# Fitting a small protein to a greasy patch ringed with charge

The target is a predicted ATPase, a member of a broad class of enzymes that hydrolyse ATP. The site considered here poses a mixed chemical problem. At its middle lies a greasy surface made by the target's Pro50, Trp51, Ala54, Pro55, Phe57 and Leu95. Around it stand charged residues: Arg35, Arg83 and Arg143 on one side of the ledger, Glu32, Asp133 and Glu140 on the other. A binder has to cover the grease without stranding charge on it, and still satisfy the polar rim.

Every structure and every rise, fall or tie described below is a computed estimate, not a laboratory measurement.

Target sequence: MDRFIILSGCSGGGKSTLLEALKRRGHHVVEEPGRRIVIEELQGDGSALPWVDAPAFARQAIATSLADRETAAKLSGLIFFDRGLIDAASALEHLTGEPVLASLGRLHRYNTHVFLTPPWPEIYVGDRERRHDFAAAVAEYDRLTATYPRLGYEVHILPKIDVEERADFVHSVLGLN

The binder is a 67-residue miniprotein built largely from strands, and strand 1 runs through the heart of the interface. It is the first baseline.

Starting binder sequence: SKVKEDFLFSFDLNDNIRIPMGLATVDGEPYYITDIINRKTDKVDLKIYRSKKDPGKVIILTSKDLQ

Backbone model:
């Protein structure tokens, strides 16, 4: 689906600020599923909370991502997804060994251009604990840079610059003004 | 003890909390891992291991335990 654009990458890389800028430019933004799932689970029995049942959480993230695509299909214009189906399916496959990523990734396509936020050490809080958390962020990013090309996507690493210039970069890649 | 951690996915619950999740091995046994990270300090407030083989077996480490 050419109108559905993935924005993913590591936490702390400026993803939320960029999504807000893209929304201000008139594009639609779909919130990542994880926060919504936790909020809903805390109001129920909590059986799919990530610290209770990690595979159940990942299955719910897949289901939420598929529902988000159906809702987004009723909108016109570009829709930027804050993570999506591929991120959730990759997590489930790693957690369980179930080979869901290739089939779900082939069946439910996004725009070929995928944007990833890189690790951005200049905005991390500095100390020895920060170095440990940064290594985990780098590992997450490295997995994403390998996963999306394997599914036939073209990955664009967002430059470490001002958010309006980042949004200009996204527009340039997509052929927009 | 020997611990290996492989975080696979993370998200922000709110402005104060980040939740990474993934796999771990603790002394050769497989666990799911979830961290509760304070976004203002980037410090781990809670680290939660849940056994893959015995879901009732849970290890919870606090920031004090992680010093």
């Amino acid at each position: 689906m050419d109108r559905f654009i993935i924005l993913s990458g590591c936490s702390g890389g400026g993803k939320s600020t960029l999504l807000e800028a893209l929304k201000r430019r008139g594009h639609h933004v779909v919130e990542e599923p994880g926060r919504r799932i936790v909020i809903e689970e805390l109001q129920g029995d909590g059986s799919a909370l990530p610290w209770v049942d990690a595979p159940a959480f990942a299955r719910q993230a897949i289901a939420t991502s598929l529902a988000d695509r159906e809702t987004a299909a009723k909108l016109s214009g570009l829709i930027f997804f804050d993570r999506g189906l591929i991120d959730a399916a990759s997590a489930l496959e790693h957690l369980t060994g179930e080979p869901v990523l290739a089939s779900l990734g082939r069946l439910h396509r996004y725009n070929t251009h995928v944007f990833l936020t890189p690790p951005w050490p200049e905005i991390y809080v500095g100390d020895r604990e920060r170095r440990h958390d940064f290594a985990a962020a780098v590992a997450e990013y490295d997995r994403l840079t390998a996963t999306y090309p394997r599914l036939g996507y073209e990955v664009h690493i967002l430059p470490k610059i001002d958010v309006e210039e980042r949004a200009d970069f996204v527009h340039s890649v997509l052929g927009l003004n | 003890s020997k611990v290996k951690e492989d975080f696979l996915f993370s998200f922000d619950l709110n402005d104060n909390i980040r939740i990474p999740m993934g796999l771990a091995t603790v002394d050769g046994e497989p666990y799911y891992i979830t961290d509760i990270i304070n976004r203002k300090t980037d410090k781990v407030d809670l680290k939660i291991y849940r056994s893959k083989k015995d879901p009732g077996k849970v290890i919870i480490l606090t920031s004090k335990d992680l010093q």

## 1. Position 7, p.Phe7Gln

Binder Phe7, on strand 1, packs against target Ala136, while its backbone hydrogen-bonds to Arg143. What happens when p.Phe7Gln trades the ring for a polar amide?

The variant scores below the baseline, which stays in place. Gln7 still touches Ala136, keeps the backbone bond and even gains a hydrogen bond to Glu140. The likely reason is the loss of greasy surface, which the new polar contact does not seem to repay.

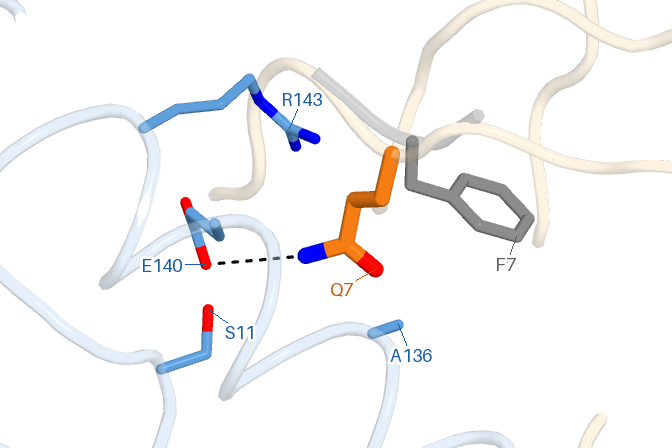
Close-up of p.Phe7Gln with the old side chain in gray, the new one in orange and target residues Ser11, Ala136, Glu140 and Arg143 in blue. Only one of the repeated predictions is pictured each time, with dashes for its possible hydrogen bonds; a bond that most other predictions lack is treated as absent in the text.

## 2. Position 34, p.Thr34Leu

On strand 4, the side chain of binder Thr34 hydrogen-bonds to the backbone of target Pro50 and packs on Trp51. Does p.Thr34Leu, a swap from polar to fully greasy, change the prediction?

Hardly: the variant scores level with the baseline, and the swap is not carried forward. Leu34 loses the hydrogen bond but packs on both Pro50 and Trp51. Perhaps the added greasy contact offsets the lost polar one.

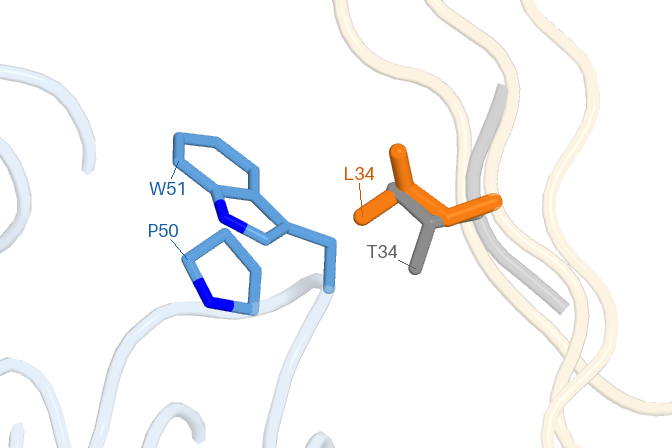
Close-up of p.Thr34Leu beside target residues Pro50 and Trp51.

## 3. Position 32, p.Tyr32Arg

Binder Tyr32, also on strand 4, lays its ring against target Ala54, Pro55 and Leu95. How does p.Tyr32Arg, long and positively charged, fare there?

It scores far below the baseline, which is kept. Arg32 holds on to Pro55 and hydrogen-bonds to the backbone of Leu95, but its packing on Ala54 and Leu95 is gone, as is the bond that binder Lys52 made to Leu95's backbone. A charged chain is probably a poor substitute for an aromatic ring on so greasy a surface.

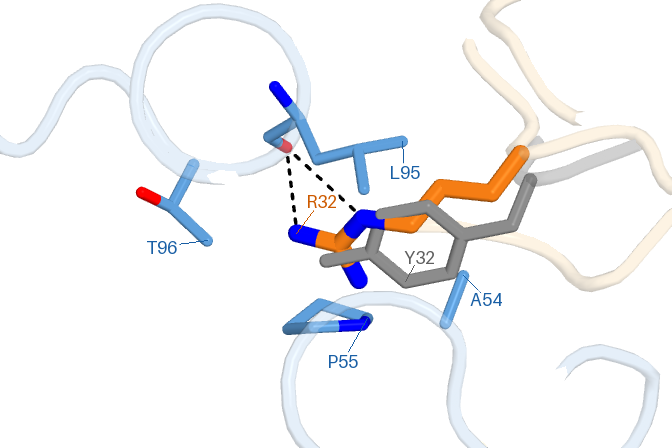
Close-up of p.Tyr32Arg near target residues Ala54, Pro55, Leu95 and Thr96.

## 4. Position 9, p.Phe9Gly

Binder Phe9 sits on strand 1 and packs on target Phe57 and Arg83. What is left if p.Phe9Gly removes the side chain altogether?

The variant scores below the baseline, so Phe9 remains. Gly9 has only a marginal contact with Glu140. Some hydrogen bonds appear at neighbouring binder residues, yet they do not rescue the prediction, plausibly because nothing fills the space the ring occupied.

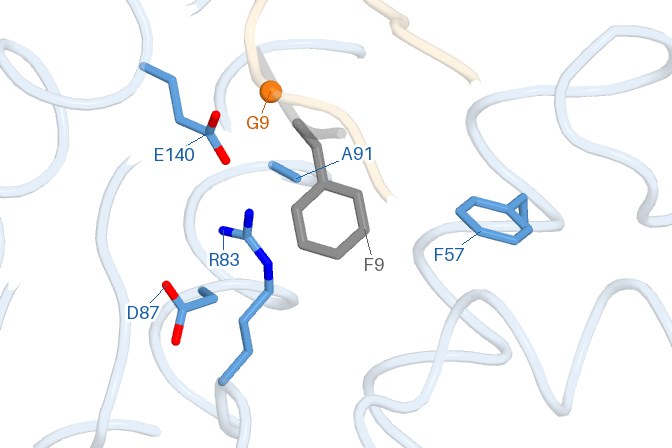
Close-up of p.Phe9Gly with target residues Phe57, Arg83, Asp87, Ala91 and Glu140.

## 5. Position 48, p.Ile48Thr

Binder Ile48, on strand 5, packs on target Trp51. Would p.Ile48Thr, similar in shape but carrying a hydroxyl, do the job differently?

This variant scores above the baseline and replaces it, so Thr48 is carried forward. Thr48 keeps the packing on Trp51 and adds a side-chain hydrogen bond to that residue's backbone, a likely source of the gain. Contacts also rearrange on strand 1, where Phe9 now packs on Ala91 and Leu95, so the credit is not certain.

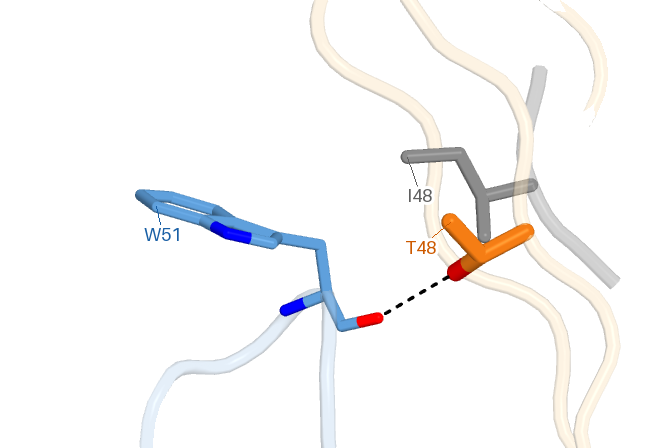
Close-up of p.Ile48Thr against target residue Trp51.

## 6. Position 11, p.Phe11Asn

In the new baseline, binder Phe11 on strand 1 packs on target Gly34, Val38, Pro50 and Phe57. What does p.Phe11Asn do with a small, polar side chain in that setting?

It scores far below the baseline, which is unchanged. The modelling does not settle on a trustworthy placement for this variant, so its contacts cannot be read. Losing a large greasy ring among greasy neighbours is the natural suspect.

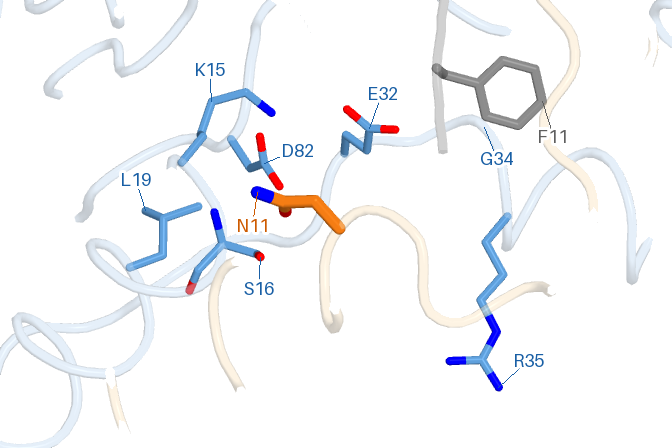
Close-up of p.Phe11Asn, the variant laid onto the earlier design's pose, with target residues Lys15, Ser16, Leu19, Glu32, Gly34, Arg35 and Asp82.

## 7. Position 50, p.Arg50Tyr

Binder Arg50, on strand 5, forms a salt bridge with target Asp53 and hydrogen-bonds to the backbone of Val52. How much depends on these when p.Arg50Tyr removes the charge?

Very little, it seems: the variant scores level with the baseline, which still keeps Arg50. Tyr50 makes only faint contact with Val52 and Asp53. The contacts alone do not explain why so visible a loss costs nothing.

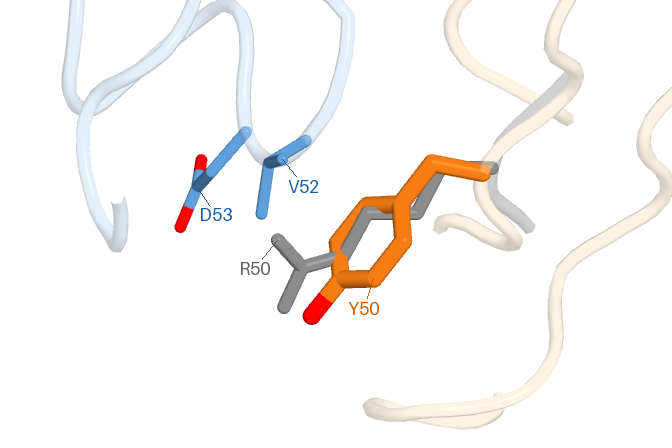
Close-up of p.Arg50Tyr with target residues Val52 and Asp53.

## 8. Position 42, p.Asp42Glu

Binder Asp42, on strand 5, has a salt bridge with target Arg130, though it also sits near the like-charged Asp127. Does p.Asp42Glu, with the same charge on a longer chain, work as well?

The variant scores below the baseline, and Asp42 stays. Glu42 has no lasting contact with the target, so the missing salt bridge may contribute. Contacts shift on strand 1 too, which leaves the cause open.

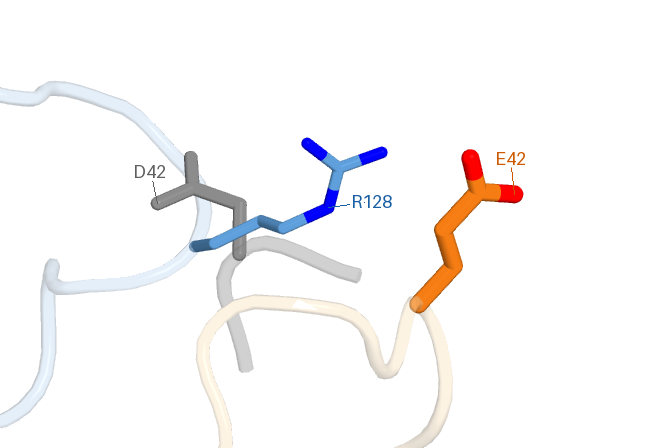
Close-up of p.Asp42Glu, the old binder laid onto the new pose, with target residue Arg128.

## 9. Position 37, p.Ile37Lys

Binder Ile37, on strand 4, only grazes target Asp133. What follows when p.Ile37Lys places a positive charge beside that acid?

The variant scores level with the baseline, and the swap is set aside. Lys37 does form a salt bridge with Asp133, but binder Arg18 loses its own salt bridge to the same residue. One charge pair may simply stand in for another.

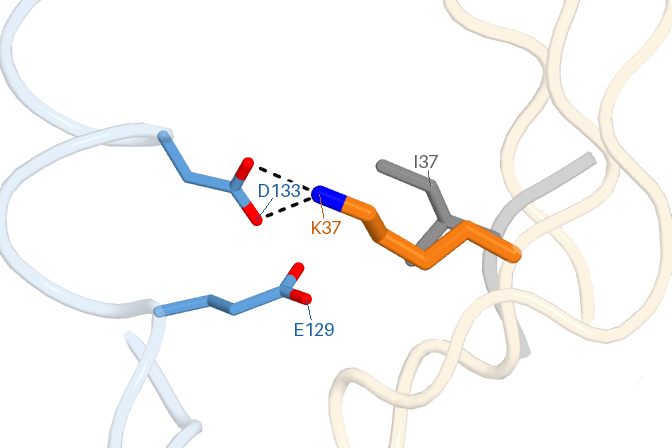
Close-up of p.Ile37Lys near target residues Glu129 and Asp133.

## 10. Position 46, p.Leu46Pro

Binder Leu46 lies on strand 5 and packs on target Trp51. What does p.Leu46Pro do, given that proline is also greasy but has a constrained backbone?

It scores far below the baseline, which remains as it was. The binder's placement shifts and Pro46 has no stable target contact. Proline lacks the backbone N–H that strands use for pairing, so the swap probably disturbs the strand itself.

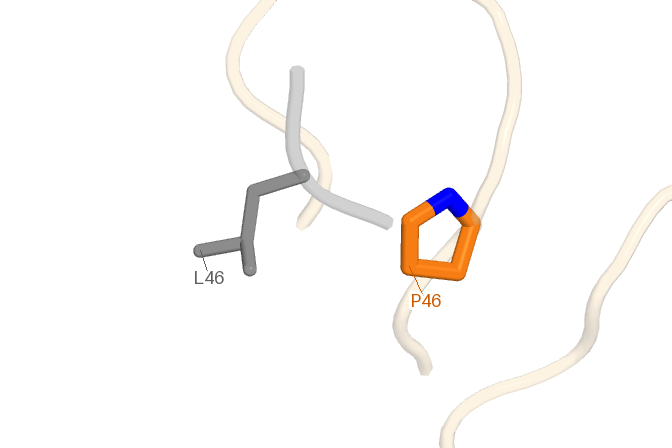
Close-up of p.Leu46Pro, the old binder laid onto the new pose, with no target residue near enough to be drawn.

## 11. Position 9, p.Phe9Tyr

Back at position 9, the baseline's Phe9 packs on target Ala91 and Leu95. What changes if p.Phe9Tyr keeps the ring and adds a hydroxyl?

The variant scores above the baseline and takes its place, so Tyr9 joins Thr48. Tyr9 packs on Phe57, Arg83, Asp87, Ala88 and Ala91. A ring with a polar end plausibly suits this mixture of greasy and charged neighbours.

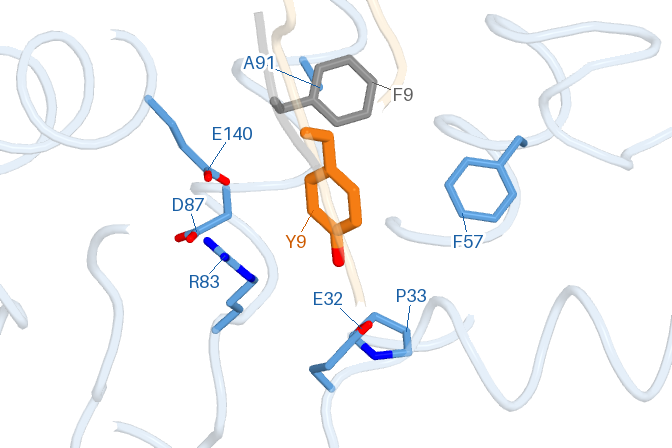
Close-up of p.Phe9Tyr with target residues Glu32, Pro33, Phe57, Arg83, Asp87, Ala91 and Glu140.

## 12. Position 10, p.Ser10Ala

Next to Tyr9, binder Ser10 hydrogen-bonds through its side chain to target Ser11 and Glu140. Does p.Ser10Ala, which deletes just the hydroxyl, matter?

It scores below the baseline, and Ser10 is retained. Ala10 has backbone hydrogen bonds to Arg83 and Glu140, but it cannot make the side-chain ones, and their loss is the likeliest cost.

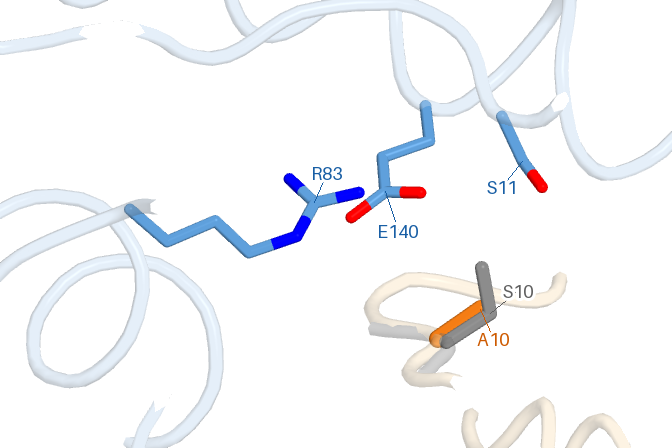
Close-up of p.Ser10Ala with target residues Ser11, Arg83 and Glu140.

## 13. Position 5, p.Glu5Asp

Binder Glu5, near the start of strand 1, has no stable contact with the target. Can p.Glu5Asp, which shortens the chain and keeps the charge, make any difference?

It scores far below the baseline, which holds. Asp5 touches nothing consistently either, yet the whole binder is placed differently. The contacts offer no explanation for so large a drop.

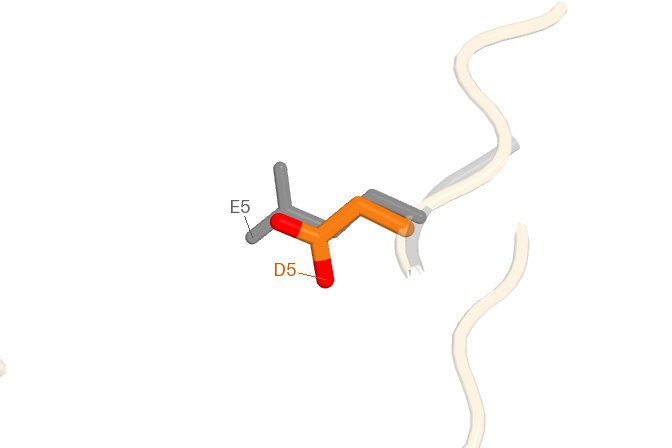
Close-up of p.Glu5Asp, the old binder laid onto the new pose, with no target residue near enough to be drawn.

## 14. Position 34, p.Thr34Glu

Binder Thr34 still hydrogen-bonds to the backbone of target Pro50 and packs on Pro50 and Trp51. What if p.Thr34Glu puts a negative charge here?

The variant scores far below the baseline, so Thr34 stays. Glu34 keeps only Trp51, and the binder shifts. Since leucine also gives up the hydrogen bond without a penalty, the charge is a better suspect than the missing bond.

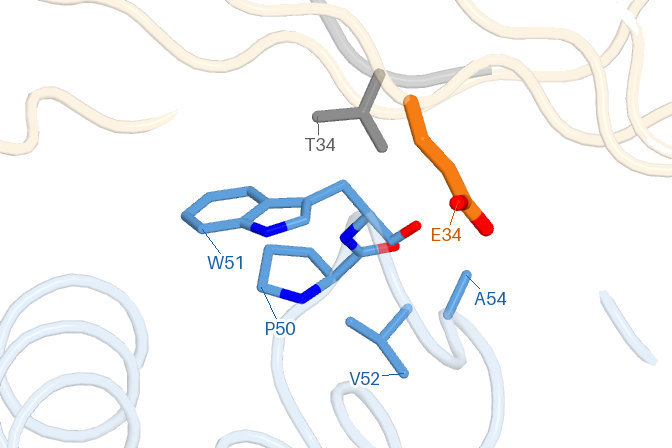
Close-up of p.Thr34Glu with target residues Pro50, Trp51, Val52 and Ala54.

## 15. Position 13, p.Leu13Ile

Binder Leu13, on strand 1, packs on target Arg35 and Val38, and its backbone hydrogen-bonds to Arg35. Does p.Leu13Ile, the same atoms branched differently, alter anything?

The variant scores level with the baseline, which keeps Leu13. Ile13 retains the backbone bond and Val38 but not the packing on Arg35. Equal greasiness probably makes the two nearly interchangeable.

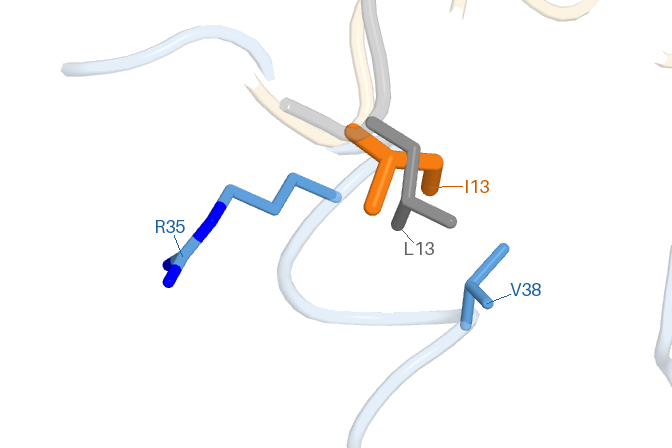
Close-up of p.Leu13Ile beside target residues Arg35 and Val38.

## The best design and what this target wants

The best design carries two swaps, p.Ile48Thr and p.Phe9Tyr, and is predicted to be far better than the starting binder.

Final binder sequence: SKVKEDFLYSFDLNDNIRIPMGLATVDGEPYYITDIINRKTDKVDLKTYRSKKDPGKVIILTSKDLQ

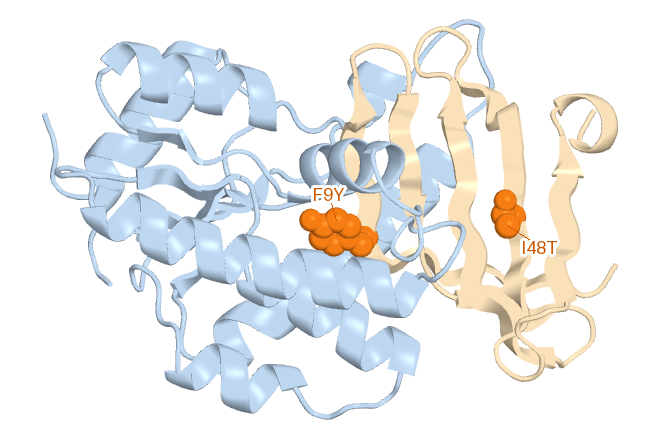
The whole final complex, target in pale blue and binder in pale orange, with the side chains that differ from the start shown as orange spheres.

The predictions favor a binder whose first strand carries much of the interface. Position 9 wants an aromatic ring, with tyrosine ahead of phenylalanine and glycine behind both. Positions 7 and 11 favor phenylalanine over the polar side chains tried, and position 10 favors serine, whose hydroxyl reaches target Ser11 and Glu140. Position 13 accepts either leucine or isoleucine.

Across the greasy patch, position 32 calls for tyrosine rather than arginine. Position 34, facing Pro50 and Trp51, takes threonine or leucine but not glutamate. Threonine is preferred at position 48, although its hydrogen bond to Trp51 is absent from the final model, so packing may matter as much as that bond.

Charge at the rim is less predictable. Replacing Arg50 costs nothing, and a new salt bridge from position 37 brings no gain, yet Asp42 is preferred to glutamate. The things to avoid are charge on the greasy patch, loss of the rings on strand 1, and proline within strand 5. Position 5 adds a caution: even a residue that touches nothing can matter to the prediction, for reasons the contacts do not show.